Substitutions in a nanobody against an alanine N-acetyltransferase

The target was [ribosomal protein bS18]-alanine N-acetyltransferase from Alphaproteobacteria.

Target sequence: MTRPLSPAEMARLHAACFTTPRPWTEAEFADLLSSPLCFALTEDGGLLLGRAVAGEAELLTIAVAQALRRNGLGRRLMQGFLDEAAARGADSAFLEVAASNLAAQALYHAMGFAEAGRRRGYYHSPAGGSEDALILVRSLTKPS

Starting nanobody, numbered sequentially: EVQLVESGGGLVQAGGSLRLSCVASGINRPLKLMAWYRQPPGNERDWVATIPGRGTLYADSVKGRFTVSRDNAKNTLYLQMNSLEPEDTATYYCWDVEEKIWGQGTLVTVSS

This is the structural model for those sequences.
């Protein structure tokens, strides 16, 4: 049984995983979790936040401790996201990911997401550079 | 097989409006994950807007001026373009994300 992470624990895990986009704060996690449209999935060393509104779901963030990535944790969190999104009535899902984050992109492609947009210069680094965000989308209803 | 055909392009003065259509043929399912892209002369194809579900996402350069809509009864995706600027001059393409197919494009020329 995994136990829930506190917003402080979420912020720490997120900070260990992200530089671009910037890590989210404890207050930001607490604020998101106060919304009935948002949901969190947690496992030891992993977290995912999603939001389901008006028949579509957005992956807000996913963070997996580097030492645990070989264990399929990211895939389990993503499968949980897809299941919860469908349970909430979403028939499609989307997310935005940094163009440089090749590991996350590989995970999303393996989970059936495909590129459908690009926001130029969307993410800013502390060093003053920027990089694009890719928009990836997936149907939650089976075609046929 | 699925084919996408864009139409509605043409010559328009700056400040004007056009509505583009993308009609899907050979489809036996509702349109779902669709996008608009454009290719300015001499440049690479650039993203305009996406319908990831029931909502819409827009590139910053067109937000507030362009509107995407869908009529599944007609298997048609629309792009309403208002307040056109010369920088909007491009060939506009629709993209079906699931089928991974492009339309042939429709040219929009915005004169100053």
């Amino acid at each position: 049984m995994t136990r829930p992470l506190s917003p402080a624990e979420m912020a720490r895990l997120h900070a260990a995983c992200f530089t671009t986009p910037r890590p989210w704060t404890e207050a930001e996690f607490a604020d998101l979790l106060s919304s009935p449209l948002c949901f969190a999935l947690t496992e030891d060393g992993g977290l995912l936040l999603g939001r389901a509104v008006a028949g579509e779901a957005e992956l807000l963030t996913i963070a997996v401790a580097q030492a645990l990535r070989r264990n399929g944790l990211g895939r389990r969190l993503m499968q949980g996201f897809l299941d919860e999104a469908a349970a909430r009535g979403a028939d499609s899902a989307f997310l935005e990911v940094a163009a440089s984050n090749l590991a996350a992109q590989a995970l999303y492609h393996a989970m059936g997401f495909a590129e459908a947009g690009r926001r130029r210069g969307y993410y800013h680094s502390p060093a003053g550079g920027s990089e694009d965000a890719l928009i990836l989308v997936r149907s939650l209803t089976k075609p046929s | 097989e699925v084919q996408l055909v864009e139409s509605g392009g043409g010559l328009v003065q700056a400040g004007g409006s056009l509505r583009l259509s993308c009609v899907a043929s050979g489809i036996n399912r509702p349109l779902k994950l669709m996008a608009w892209y454009r290719q300015p002369p001499g440049n690479e194809r650039d993203w305009v807007a996406t319908i990831p579900g029931r909502g819409t996402l827009y590139a910053d350069s067109v937000k507030g001026r362009f509107t995407v809509s869908r009529d599944n009864a007609k298997n048609t995706l629309y792009l309403q373009m208002n307040s056109l600027e010369p920088e909007d001059t491009a060939t506009y393409y629709c993209w079906d994300v699931e089928e991974k197919i492009w339309g042939q494009g429709t040219l929009v020329t915005v004169s100053s």

All structures and binding changes here were computed by modelling, and none was measured.

The first mutant, K32Y+P52R+G53L, ranked far worse than the starting baseline. In the binder, K32 of CDR1 had hydrogen-bonded to target T141, while P52 of CDR2 lay against target F94 and made a backbone hydrogen bond to target S92. The mutant could not be placed reliably, and no single substitution could be blamed.

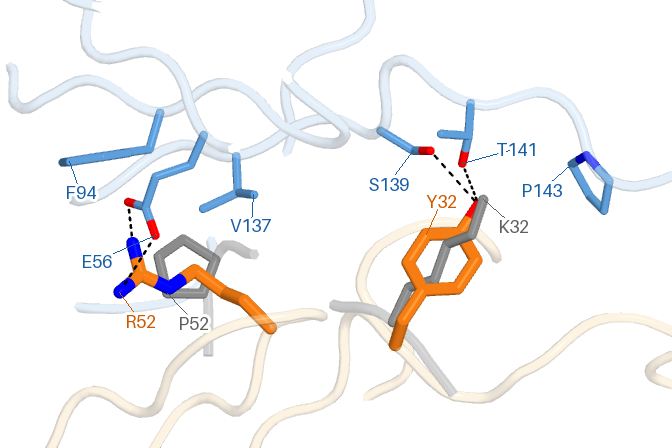
P52R and K32Y near target E56, F94, V137 and T141, with old side chains gray, new ones orange and target residues blue. These views use one predicted model apiece and draw its polar contacts as dashes; a bond that most other predictions lack is treated as absent in the text.

T50I+G53Y+G55N, all in CDR2, came out far behind in the prediction, with no dependable binding arrangement. Binder T50 had hydrogen-bonded to the backbone of target A116, and binder G55 to target E56. Losing the threonine hydroxyl or the glycines' flexibility may have contributed.

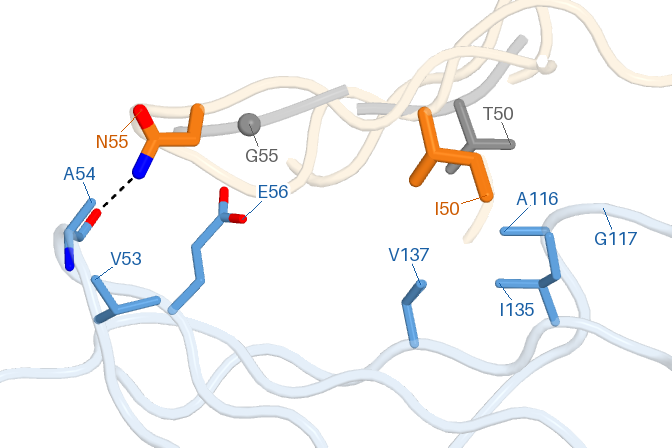
T50I and G55N near target E56, A116 and G117.

R54I was a poorer predicted binder. This CDR2 arginine had formed a salt bridge with target D91. Isoleucine kept the backbone hydrogen bond to target E56 and rested against target A54, but offered the carboxylate no polar partner, a likely reason for the drop.

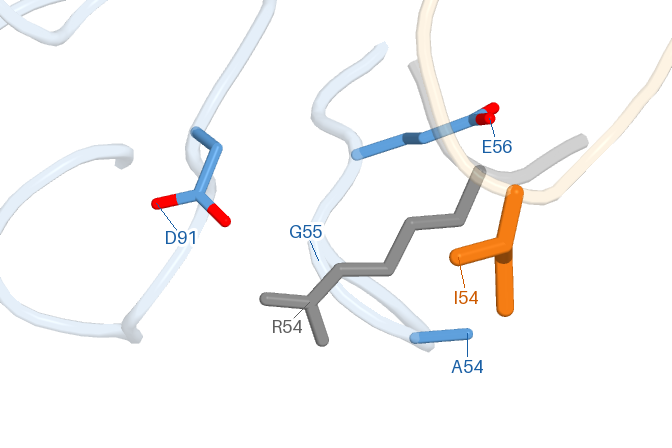
R54I near target A54, G55, E56 and D91.

L57S was predicted to diminish binding sharply. The CDR2 leucine had nestled against target F94 and I135, and the model found no convincing pose with serine. A small polar side chain probably left this hydrophobic patch poorly covered.

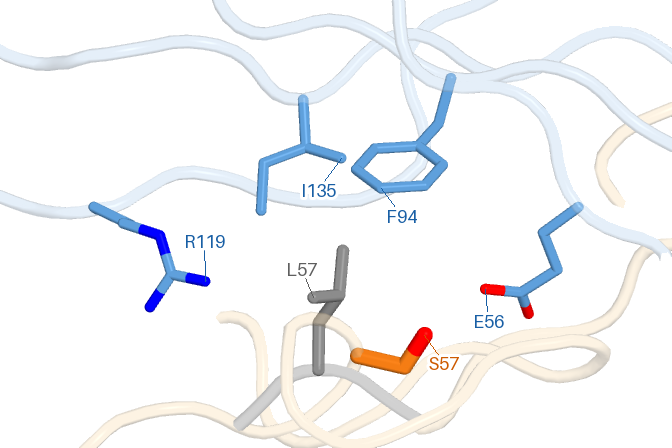
L57S near target F94 and I135.

With K32H, the ranking hardly moved, and the baseline stayed. Histidine gave up the hydrogen bond to target T141 and only grazed target S139, while binder G53 gained a backbone hydrogen bond to target E56. The lysine's bond appeared dispensable.

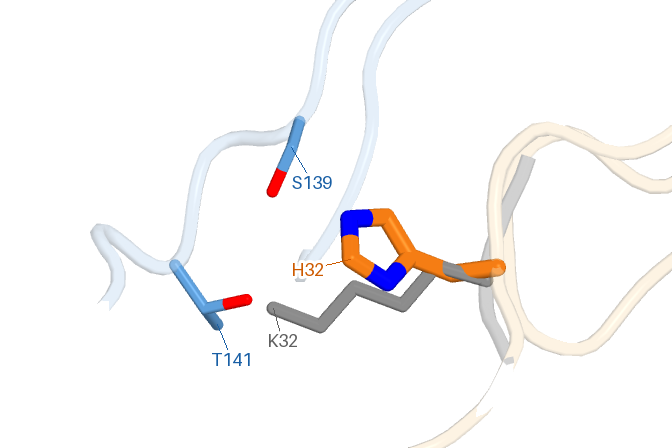
K32H near target S139 and T141.

L57F ranked far worse and yielded no trustworthy complex. Phenylalanine kept the hydrophobic character that leucine had presented to target F94 and I135. Together with the serine result, this suggested that size and shape mattered too.

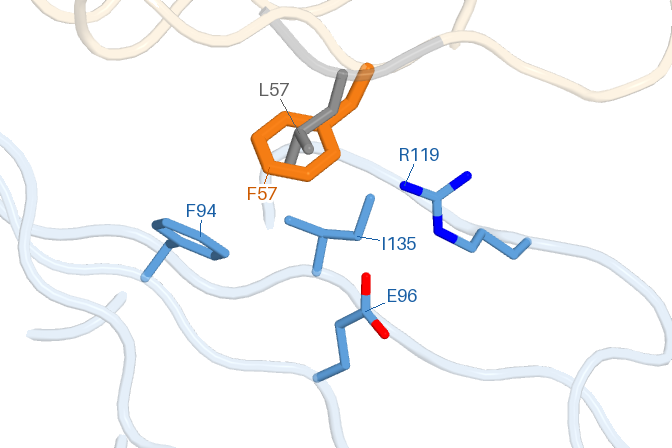
L57F near target F94 and I135.

R54H came out ahead in the prediction and became the baseline. Histidine kept the backbone hydrogen bond to target E56 and traded the salt bridge with target D91 for a hydrogen bond and close packing. A compact polar ring seemed to suit that aspartate better than either long arginine or nonpolar isoleucine.

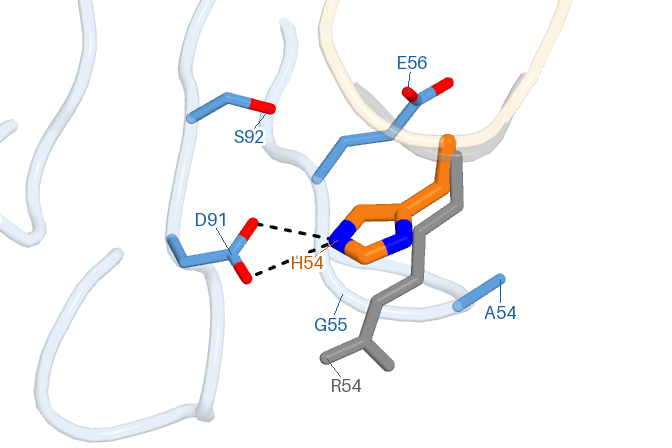
R54H near target G55, E56 and D91.

P52L+G53F+G55E was predicted to boost binding, and all three substitutions were carried forward. Binder L52 lost proline's backbone bond to target S92 but touched target E56 and V137 as well as F94. Where glycine had made little contact, binder F53 spread across target D91, S92, S139 and T141 and bonded through the backbone to E56. Binder E55 lost glycine's bond to target E56, and binder L57 loosened from target I135. The added packing plausibly outweighed these losses, though no substitution was isolated.

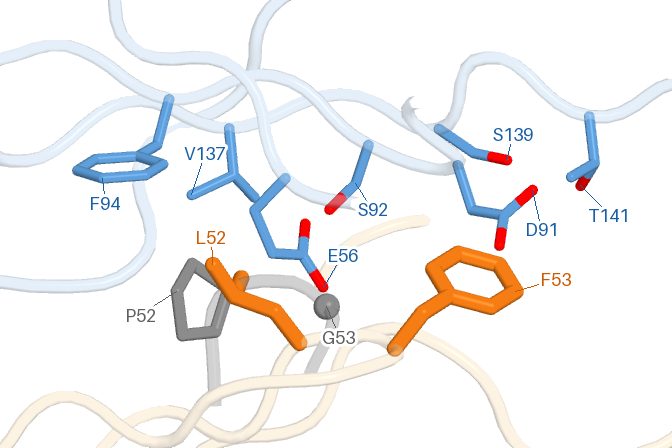
P52L and G53F near target E56, D91, S92, F94, V137 and S139.

K32D+L33S+L52N fell far behind the new baseline in the prediction, and its placement was uncertain. Binder L33, in CDR1, had lain along target V137, R138 and S139, and binder L52 had also covered V137. Making both polar may have stripped a shared hydrophobic contact, although the new negative charge could also have mattered.

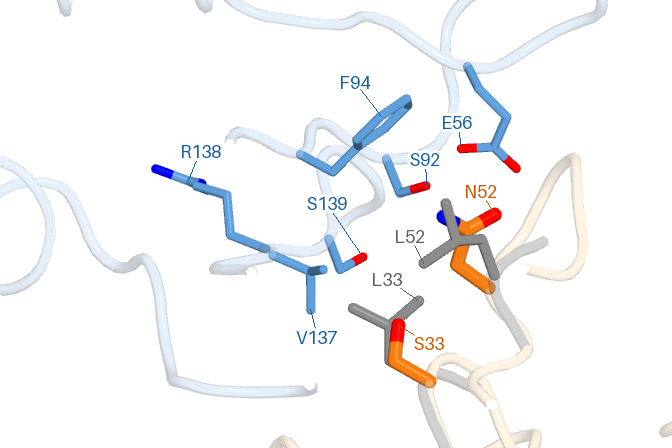
L52N and L33S, laid onto the earlier design's pose, near target F94, V137, R138 and S139.

L33Q+L52H+H54N was a much poorer predicted binder, without a reliable pose. It replaced the same leucines with larger polar residues and removed the histidine facing target D91. The result again fitted a need for nonpolar cover over target F94 and V137, without proving it.

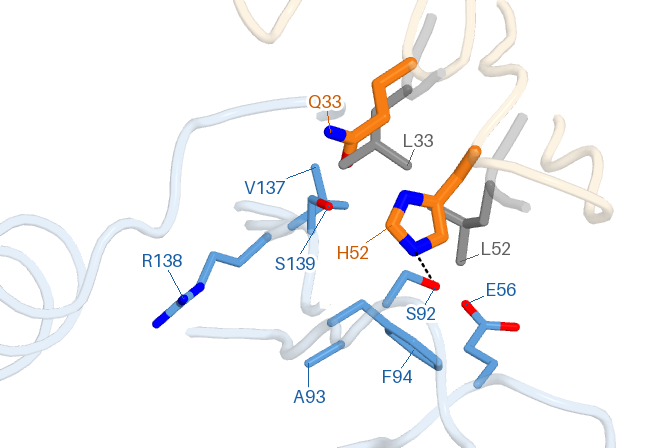
L52H and L33Q near target F94, V137 and S139.

For P30G+K32E+H54R, the model predicted greatly diminished binding and settled on no credible arrangement. Binder P30 had made no lasting contact, and K32 now only skimmed target T141, K142 and P143. Restoring arginine undid an earlier gain, but the contacts did not explain so large a fall.

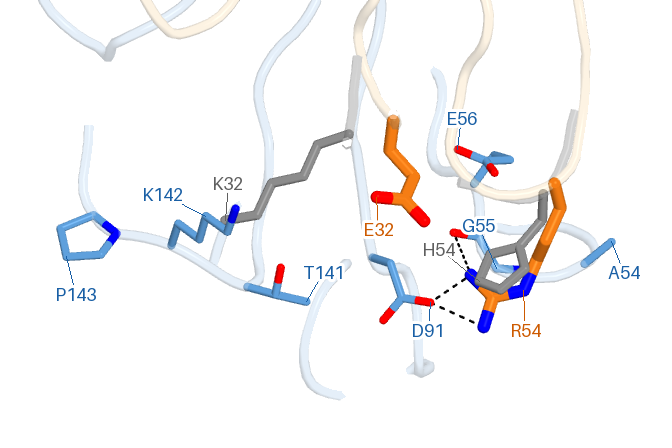
H54R and K32E near target E56, D91, T141 and K142.

P30G alone ranked level with the baseline and was not kept. Neither proline nor glycine at this CDR1 position engaged the target consistently. The preceding drop therefore probably involved K32E, H54R or the combination.

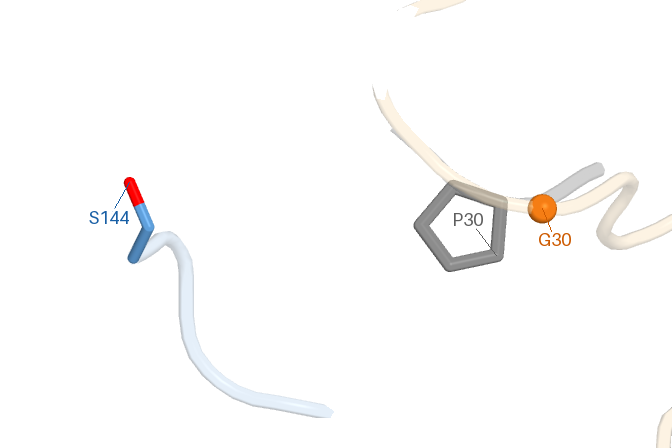
P30G near target S144.

F53K+L57V+V97Y ranked worse, and the pose shifted. Binder K53 formed a salt bridge with target D91 but lacked phenylalanine's contacts with target S92, S139 and T141. Binder V57 met target I135, while Y97, in CDR3, kept target A116 and V137 but lost A114. In the binder framework, Y37 and R45 lost hydrogen bonds to target G117 and R120, respectively. The salt bridge and other new contacts apparently did not compensate.

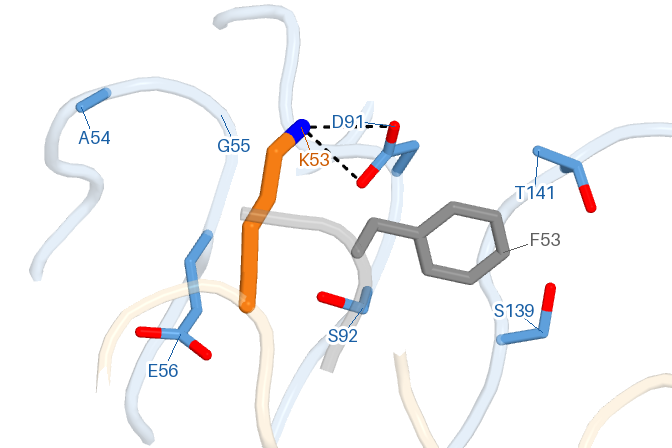
F53K near target E56, D91, S92 and S139.

Y58W, in CDR2, was a better predicted binder and became the baseline. Tryptophan kept tyrosine's backbone hydrogen bond to target R119, while binder F53 lost touch with target T141. The contacts did not account for the gain.

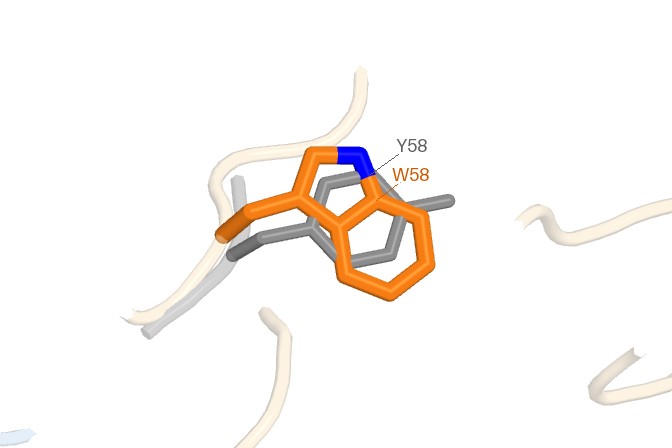
Y58W, with no target residue close enough to be drawn.

R29Y left predicted binding about the same and was not adopted. The CDR1 arginine had only brushed target S144, and tyrosine made no persistent contact, consistent with a position outside the main interface.

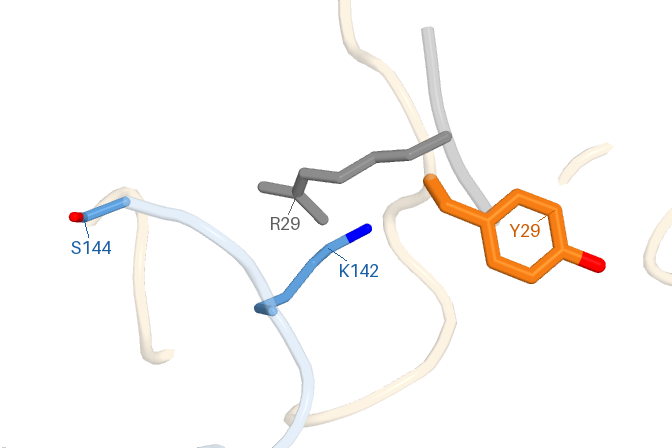
R29Y near target K142 and S144.

The best design carried P52L+G53F+R54H+G55E+Y58W and ranked far better than the start, with a confidently predicted interface.

Final sequence: EVQLVESGGGLVQAGGSLRLSCVASGINRPLKLMAWYRQPPGNERDWVATILFHETLWADSVKGRFTVSRDNAKNTLYLQMNSLEPEDTATYYCWDVEEKIWGQGTLVTVSS

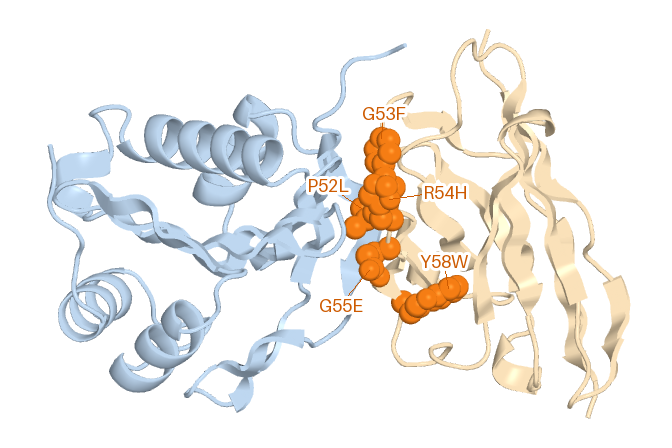
The final complex, with the target pale blue, the binder pale orange and side chains that differ from the start as orange spheres.

The predictions favored hydrophobic cover over the target's strands: binder L33 against V137 to S139, L52 against F94 and V137, L57 against F94, and V97 against A114, A116 and V137. Beside target D91, they favored a polar histidine at binder position 54 and, as part of a combined change, phenylalanine at 53. Tryptophan was preferred at 58 for unclear reasons.

In the final model, binder Y37, W47, T50 and W95 hydrogen-bonded to the target backbone from E115 to G117, and binder E44 and D46 formed salt bridges with target R120. None of these was varied alone. Binder positions 29, 30 and 32 tolerated the single substitutions tried. The predictions argued against serine or phenylalanine at 57 and isoleucine at 54 and, less firmly because the evidence came from combined mutants, against polar residues at 33 and 52 or acidic ones at 32.